A leucine on a strand of the target, a DUF1508 domain-containing protein, lies at the heart of this site, with a nanobody's tyrosine, tryptophan and glutamate gathered against it.

Target sequence: MLKSYYFIHTKDDQGQYVVHTEDCAFLGDAASRKLIGLHMSGESAIDEAKQMTNETDFNGCFYCAYSSHKK

Starting nanobody: QVQLVETGGGLVQPGGSLRLSCTASGFTVSDYNMYWVRQAPGKGLEWLSGIEADHDDISYARSVKGRFTISRDNAKNTLYLQMNSLQPDDTAVYFCVKAVIDYYTGRTTYYWGQGTQVTVSS

Co-folded model of the target and the binder:
């Protein structure tokens, strides 16, 4: 399903940037997040986020992007 | 009634430039998250850029960063995409998209224009 994805640009306790959908309860406020765009999956959003930032430490949110969540 | 009308597409040679316009009616462009999305022949949708209402934050897909510029003119209620250094693989239908988030239900509705064709060919 096509959704807007964001990442929180402060790493979590595991050293990862967490990727969320626009409707996630854990998305945070606008100042703490960055738009990744419209994507069909969390995997597609993570791939774009890596390219946008040149970082590799991305993970899907357990609640809203579980298919791309690792741990 | 919400409408989005894209204009400014056409045929351009490699290395050329175009400016796309998206004129909105039925809403104020600066109040909503607005995106540019394209669809190349036989391919899926590719988000290119967005401008967010809350902080006017602008984002670009890596494929277009440095070549494309999103902007808006609030007096004309119009969103723009300036496209420079165009190449054949930029050939696509380009869509203007309004994203409307319903915070009570958590659902998002996307309103799409009809699209404008951009063809990059020698």
């Amino acid at each position: 399903m096509l959704k807007s994805y964001y990442f929180i640009h402060t790493k979590d306790d595991q050293g990862q940037y967490v990727v969320h959908t626009e409707d996630c309860a854990f998305l945070g406020d606008a100042a703490s997040r960055k738009l990744i765009g419209l994507h069909m999956s969390g995997e597609s959003a993570i791939d774009e986020a890596k390219q946008m930032t040149n970082e590799t430490d991305f993970n899907g949110c357990f609640y809203c992007a579980y298919s791309s969540h690792k741990k | 009634q919400v409408q989005l009308v894209e204009t400014g597409g056409g045929l351009v040679q490699p290395g050329g430039s175009l400016r796309l316009s998206c004129t909105a009616s039925g809403f104020t462009v600066s109040d909503y998250n607005m995106y540019w999305v394209r669809q190349a022949p036989g391919k899926g949708l590719e988000w290119l850029s967005g401008i967010e209402a809350d902080h006017d934050d602008i984002s670009y897909a890596r494929s277009v960063k440095g070549r494309f510029t999103i902007s808006r003119d609030n007096a004309k209620n119009t969103l723009y995409l300036q496209m420079n250094s165009l190449q054949p693989d930029d050939t696509a239908v380009y869509f203007c998209v309004k994203a409307v988030i319903d915070y009570y239900t958590g659902r998002t509705t996307y309103y799409w224009g009809q699209g404008t064709q951009v063809t990059v060919s020698s």

Every structure and binding effect described here is computed, not measured. Residues are numbered sequentially along each chain rather than by an antibody scheme, and all mutations are in the binder.

## Candidate 1

What does D54E/H55N in CDR2 do to the starting design?

Prediction: It ranks higher and becomes the running best. D54 only grazes target A30 and R33, whereas the longer glutamate rests against A30 and forms a salt bridge with R33. N55 gives up most of histidine's contact with A30. The extra reach plausibly helps, though the two mutations are not separated.

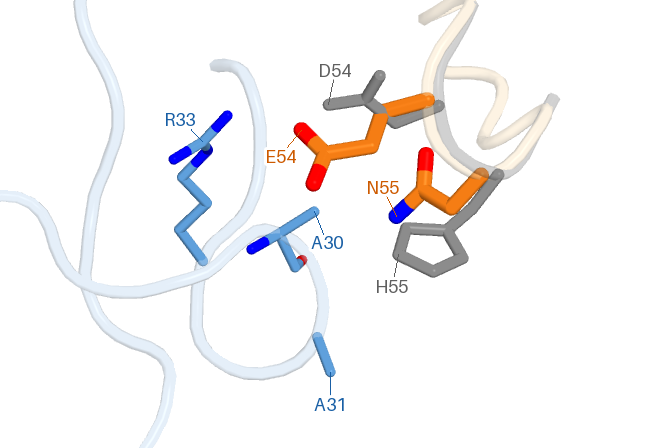
D54E/H55N, with old side chains gray, new ones orange, and target A30, A31 and R33 blue. These views use one predicted model apiece and draw its polar contacts as dashes; the discussion ignores those that don't recur across predictions.

## Candidate 2

How does G106R in CDR3 compare?

Prediction: The design is more likely to bind, by the model, and R106 is carried forward. Like glycine, arginine scarcely meets target D23, so direct contacts do not explain the gain. Longer-range attraction to that acidic residue is one possibility.

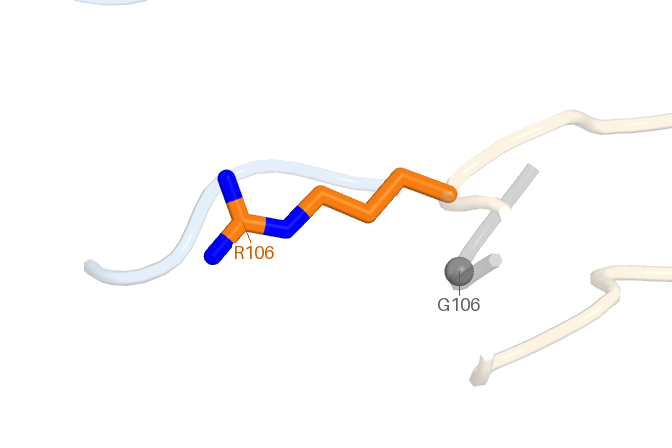
G106R, with no target residue near enough to draw.

## Candidate 3

Does an added negative charge, N55D, matter in CDR2?

Prediction: Predicted binding is essentially unchanged, and N55 stays. Amide and acid both just brush target A30, suggesting that this peripheral position has little preference between them.

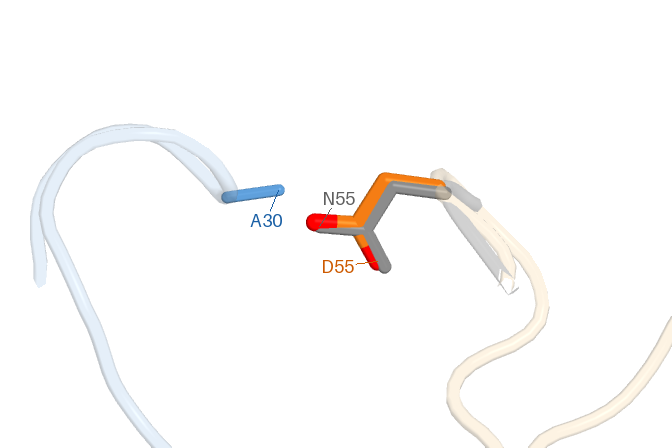
N55D beside target A30.

## Candidate 4

What follows from I101F/T108Q in CDR3?

Prediction: The pair is superior by the score, and both join the running best. F101 loses isoleucine's contact with target E22. Q108 still lies against E22 but trades threonine's hydrogen bond to it for one to target S4. The longer amide may suit this polar spot, although a contribution from F101 cannot be excluded.

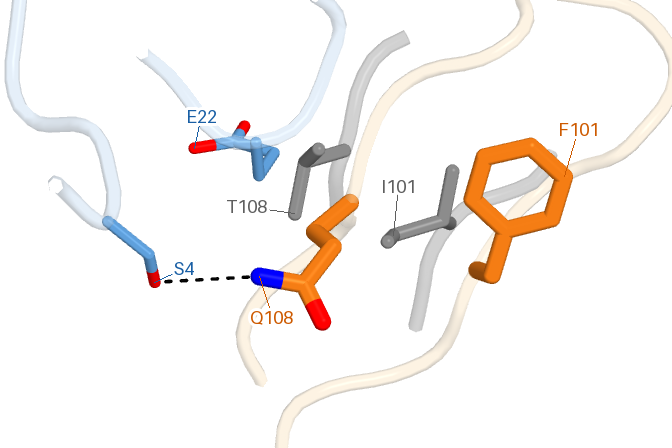
I101F/T108Q with target S4 and E22.

## Candidate 5

How does S59V/V97F, spanning CDR2 and CDR3, fare?

Prediction: It ranks far lower and is set aside. No reliable bound arrangement emerges. Valine lacks the hydroxyl with which S59 can hydrogen-bond to target K34. V97 has no stable target contact, but a bulky ring there might disturb the nanobody itself. Either could be responsible.

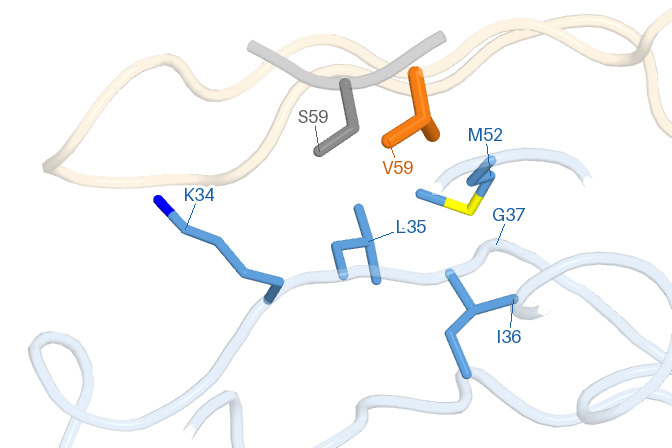
S59V with target K34, L35, I36, G37 and M52.

## Candidate 6

Where does N33M/Q108L, in CDR1 and CDR3, place?

Prediction: It ranks lower than the running best. M33 remains at the fringe of target Y6 and also skims L35. L108 makes a backbone hydrogen bond with target E22 but loses glutamine's bond to S4. Elsewhere, binder E52 parts from target Y6, and binder W112 from target L2, so the cost may be spread across the interface.

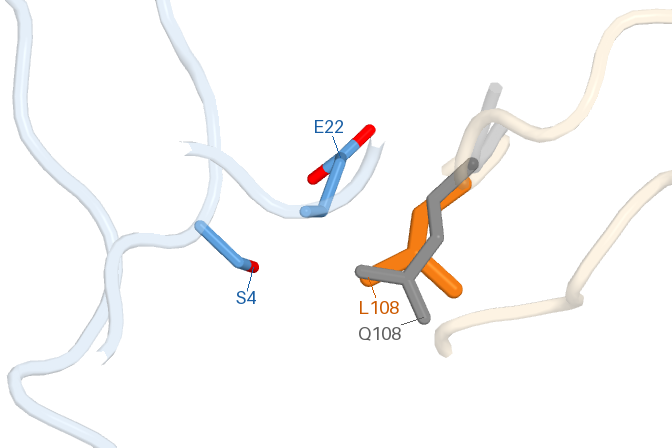
Q108L near target S4 and E22.

## Candidate 7

What happens when R106G/Q108T restores two starting CDR3 residues?

Prediction: Predicted binding is reduced, so R106 and Q108 stay. Threonine keeps contact with target E22 but lacks the hydrogen bond to S4, presumably being too short. Position 106 loses its charge, with no change in its marginal contact with target D23. Both may contribute.

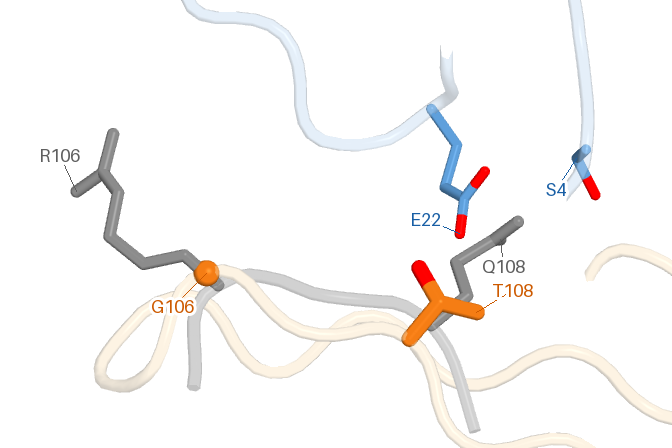
R106G/Q108T with target S4 and E22.

## Candidate 8

What is the effect of Y35E/D57W, in CDR1 and CDR2?

Prediction: By the model, this candidate is far less likely to bind, and it is dropped. In the running best, binder Y35 hydrogen-bonds to target S4 and lies against L35 and L38, while binder D57 forms a salt bridge with target K34. The new complex is too uncertain to read, but placing a charge against leucines and removing an ion pair are both plausible costs.

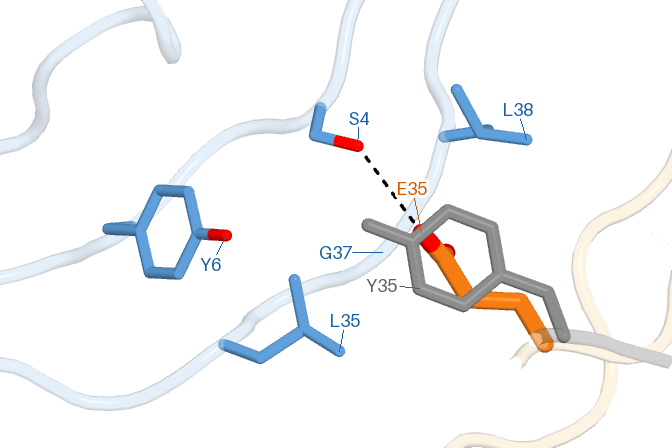
Y35E among target S4, Y6, L35, G37 and L38.

## Candidate 9

How does the model judge S59G/R107L, in CDR2 and CDR3?

Prediction: It is far inferior by the score, and neither mutation is kept. Glycine loses the hydrogen bond to target K34. R107 lies against target M1 and forms a salt bridge with D23, despite the like charge of nearby K3; leucine retains only a faint touch on M1. Binder Y35 also slips from target L35, and binder W112 from target L2. Closer contact between binder N55 and target A30 evidently cannot compensate.

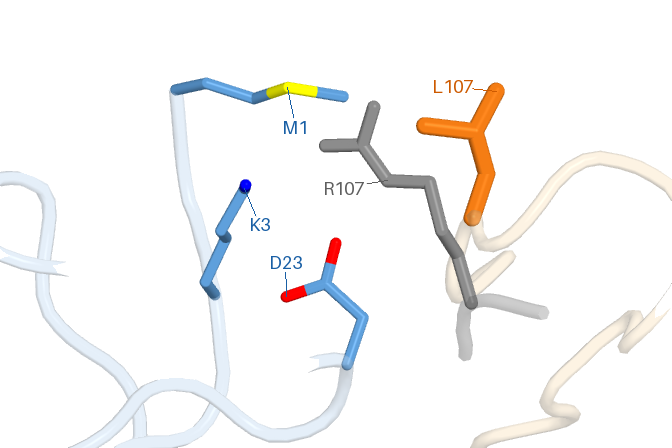
R107L with target M1, K3 and D23.

## Candidate 10

What comes of N55S/Y110G, which shrinks side chains in CDR2 and CDR3?

Prediction: Predicted binding is greatly reduced, and the running best stands. The model cannot place this nanobody with confidence. Y110 hydrogen-bonds to target S4, including its backbone, and to E22, while leaning on L38. Losing that side chain probably matters more than changing N55, which hardly reaches target A30.

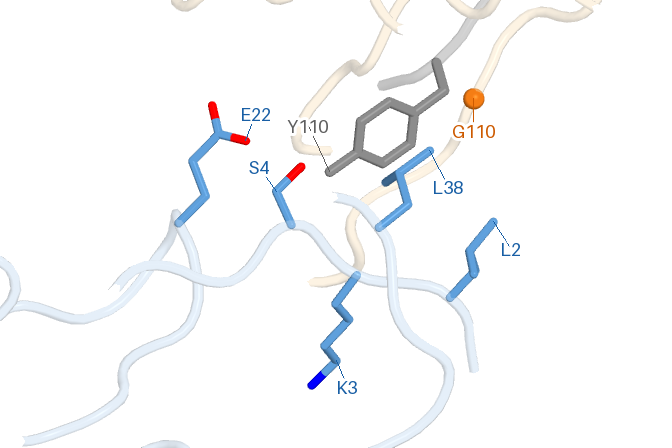
Y110G with target L2, K3, S4, E22 and L38.

## Candidate 11

How does E54S/R107D, altering charges in CDR2 and CDR3, compare?

Prediction: It ranks lower and is not retained. Serine largely withdraws from target A30, where glutamate rests. D107 loses arginine's contacts with target M1 and D23 and finds no lasting replacement. Repulsion from D23 is a reasonable inference, though the shorter residue 54 may share the cost.

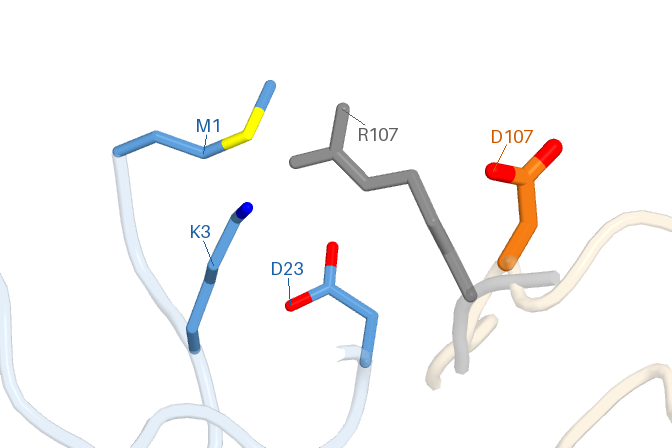
R107D near target M1, K3 and D23.

## Candidate 12

What do two CDR2 histidines, E52H/N55H, bring?

Prediction: The design ranks far lower, leaving the running best in place. Its bound geometry is unresolved. E52 hydrogen-bonds to target Y6 and fits against Y6 and L35, an arrangement a rigid ring may not reproduce. Since the starting design accommodates H55, E52H is the likelier cause.

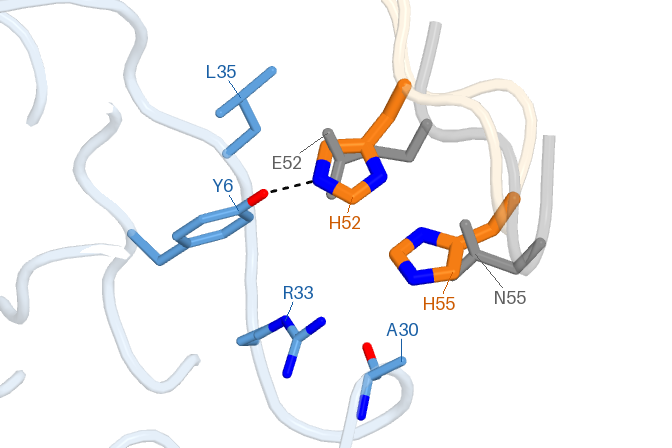
E52H/N55H with target Y6, A30, R33 and L35.

## Candidate 13

What if R106K/R107H replaces the adjacent CDR3 arginines?

Prediction: The result is about level by the score, and the arginines stay. K106 preserves the positive charge and the glancing contact with target D23. H107 exchanges the salt bridge for a hydrogen bond to D23, and no longer meets target M1 or crowds K3. A polar partner for D23 may be enough.

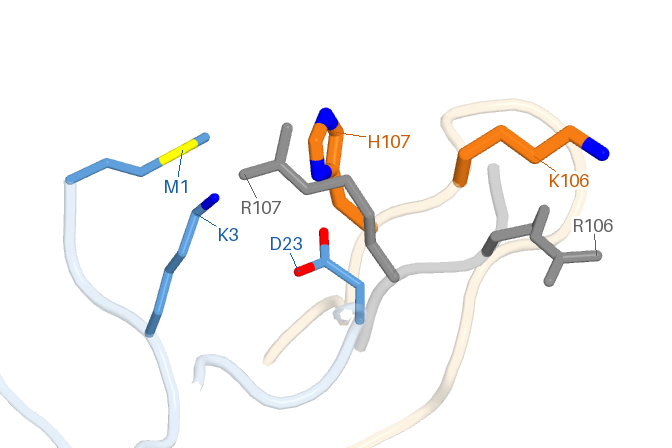
R106K/R107H with target M1, K3 and D23.

## Candidate 14

What does R106G do by itself?

Prediction: It makes the design less likely to bind, by the model, so R106 remains. Contact with target D23 is minimal either way and offers no explanation. Together with candidates 2 and 13, this suggests a benefit from positive charge, or from a loop less flexible than glycine makes it.

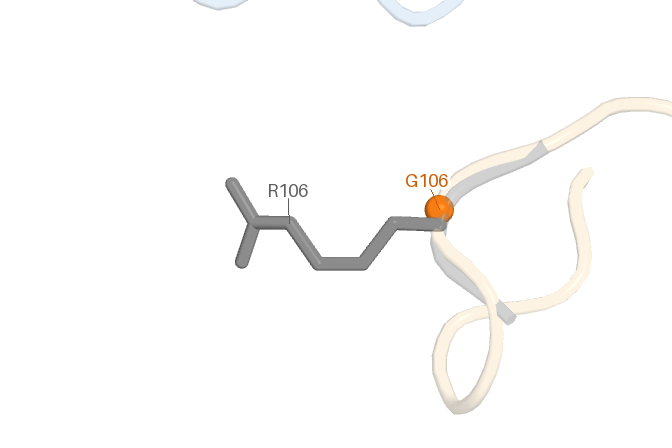
R106G, with no target residue close enough to show.

## Candidate 15

How does D57Y/Y110T, in CDR2 and CDR3, turn out?

Prediction: Predicted binding is sharply reduced, and both mutations are discarded. There is no trustworthy complex to inspect. Tyrosine cannot replace D57's ion pair with target K34, and threonine, despite its hydroxyl, is probably too small to span target S4, E22 and L38 as Y110 does.

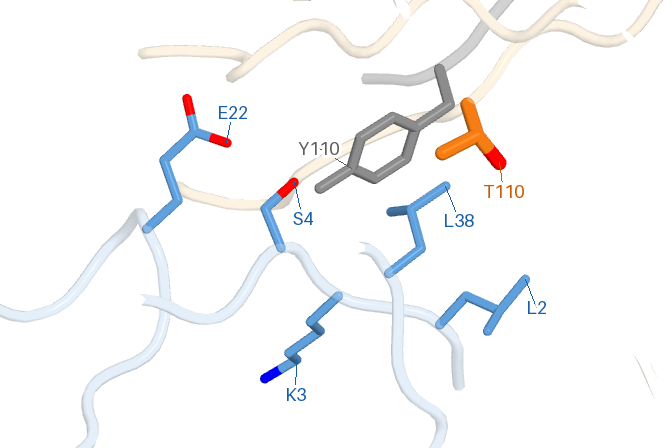
Y110T among target L2, K3, S4, E22 and L38.

## Candidate 16

Where does the single CDR3 mutation Q108V stand?

Prediction: It is inferior by the score, and glutamine is retained. Valine still touches target E22 but cannot supply the hydrogen bond to S4, and a new contact between binder S59 and target L35 does not make up the difference. Candidates 6 and 7 lose the same bond, supporting the inference that it matters.

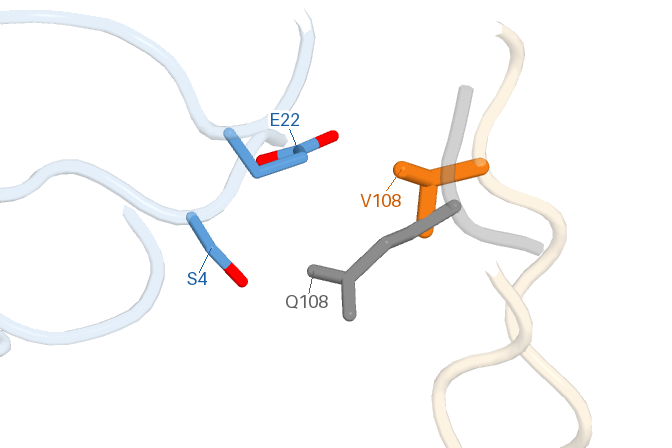
Q108V beside target S4 and E22.

## Candidate 17

What results from S59L/R107V, in CDR2 and CDR3?

Prediction: It ranks far lower than the running best and is not kept. The model settles on no dependable placement. These hydrocarbon side chains can supply neither S59's hydrogen bond to target K34 nor R107's salt bridge with target D23, the same losses seen in candidate 9.

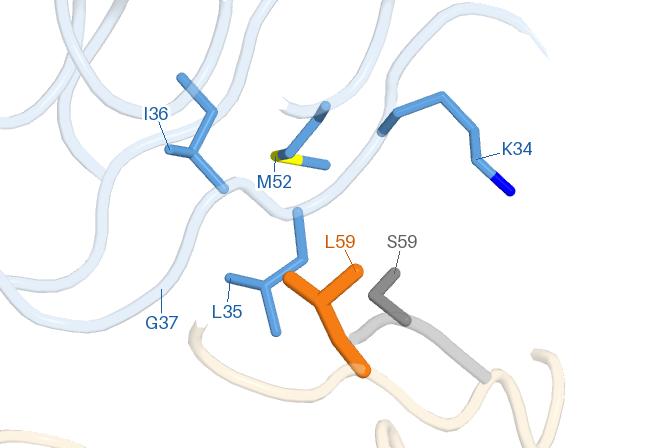
S59L with target K34, L35, I36, G37 and M52.

## Candidate 18

How does E54A/R106Q, neutralizing charges in CDR2 and CDR3, fare?

Prediction: Predicted binding is reduced, and neither mutation is adopted. Alanine only skims target A30, where glutamate makes fuller contact. Q106, like arginine, hardly meets target D23. Lost packing, lost electrostatic attraction or both could explain the decline.

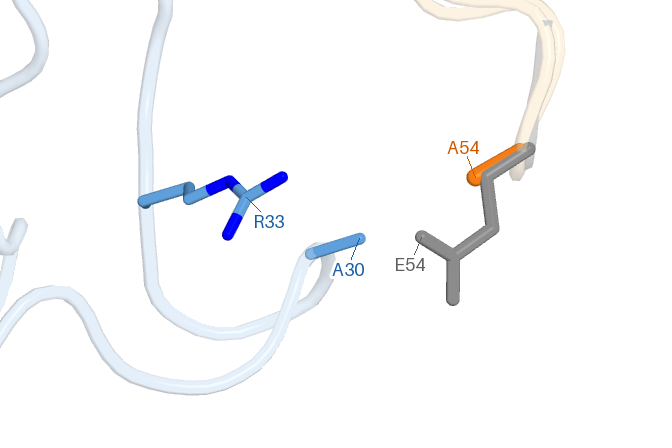
E54A near target A30 and R33.

## What the target wants

The best design overall is candidate 4, carrying D54E/H55N/I101F/G106R/T108Q. It ranks far higher than the start, and its interface is predicted with moderate confidence.

Final sequence: QVQLVETGGGLVQPGGSLRLSCTASGFTVSDYNMYWVRQAPGKGLEWLSGIEAENDDISYARSVKGRFTISRDNAKNTLYLQMNSLQPDDTAVYFCVKAVFDYYTRRQTYYWGQGTQVTVSS

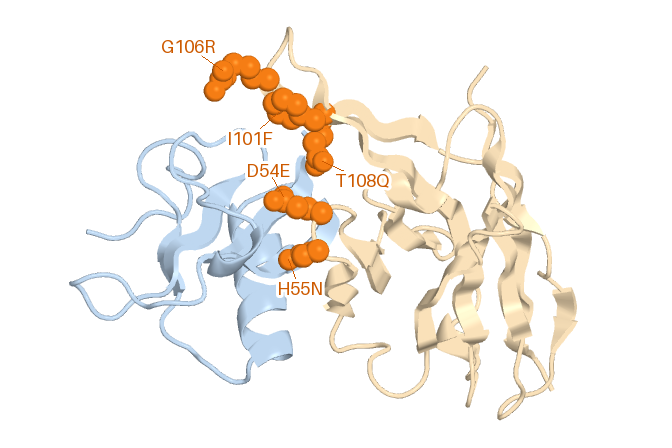
The final complex, with the target pale blue, the binder pale orange and side chains that differ from the start as orange spheres.

The predictions favor aromatic cover for the target strand from L35 to L38, supplied by binder Y35, Y110 and framework W47. Around it they favor matched polar partners: E52 for target Y6, an acidic D57 and a small hydroxyl-bearing S59 for target K34, and both tyrosines plus the long amide of Q108 for target S4. Framework R62 meets target E48 and Q51, and framework W112 meets target L2, but these two and W47 are never varied.

At the edges, the model prefers glutamate at binder position 54, resting on target A30, although its salt bridge with R33 is absent from the final complex. It also favors a positive residue at 106 and a partner for target D23 at 107, either arginine or, alongside K106, histidine. Position 55 accepts asparagine or aspartate.

The changes to avoid, by these predictions, are glycine at 106, aliphatic side chains at 59, 107 or 108, glycine at 59, an acid at 107, and loss of the interface tyrosines or the acids at 52 and 57. The evidence is most direct at 106 and 108, where single mutations isolate the effect; the other warnings rest on paired mutations.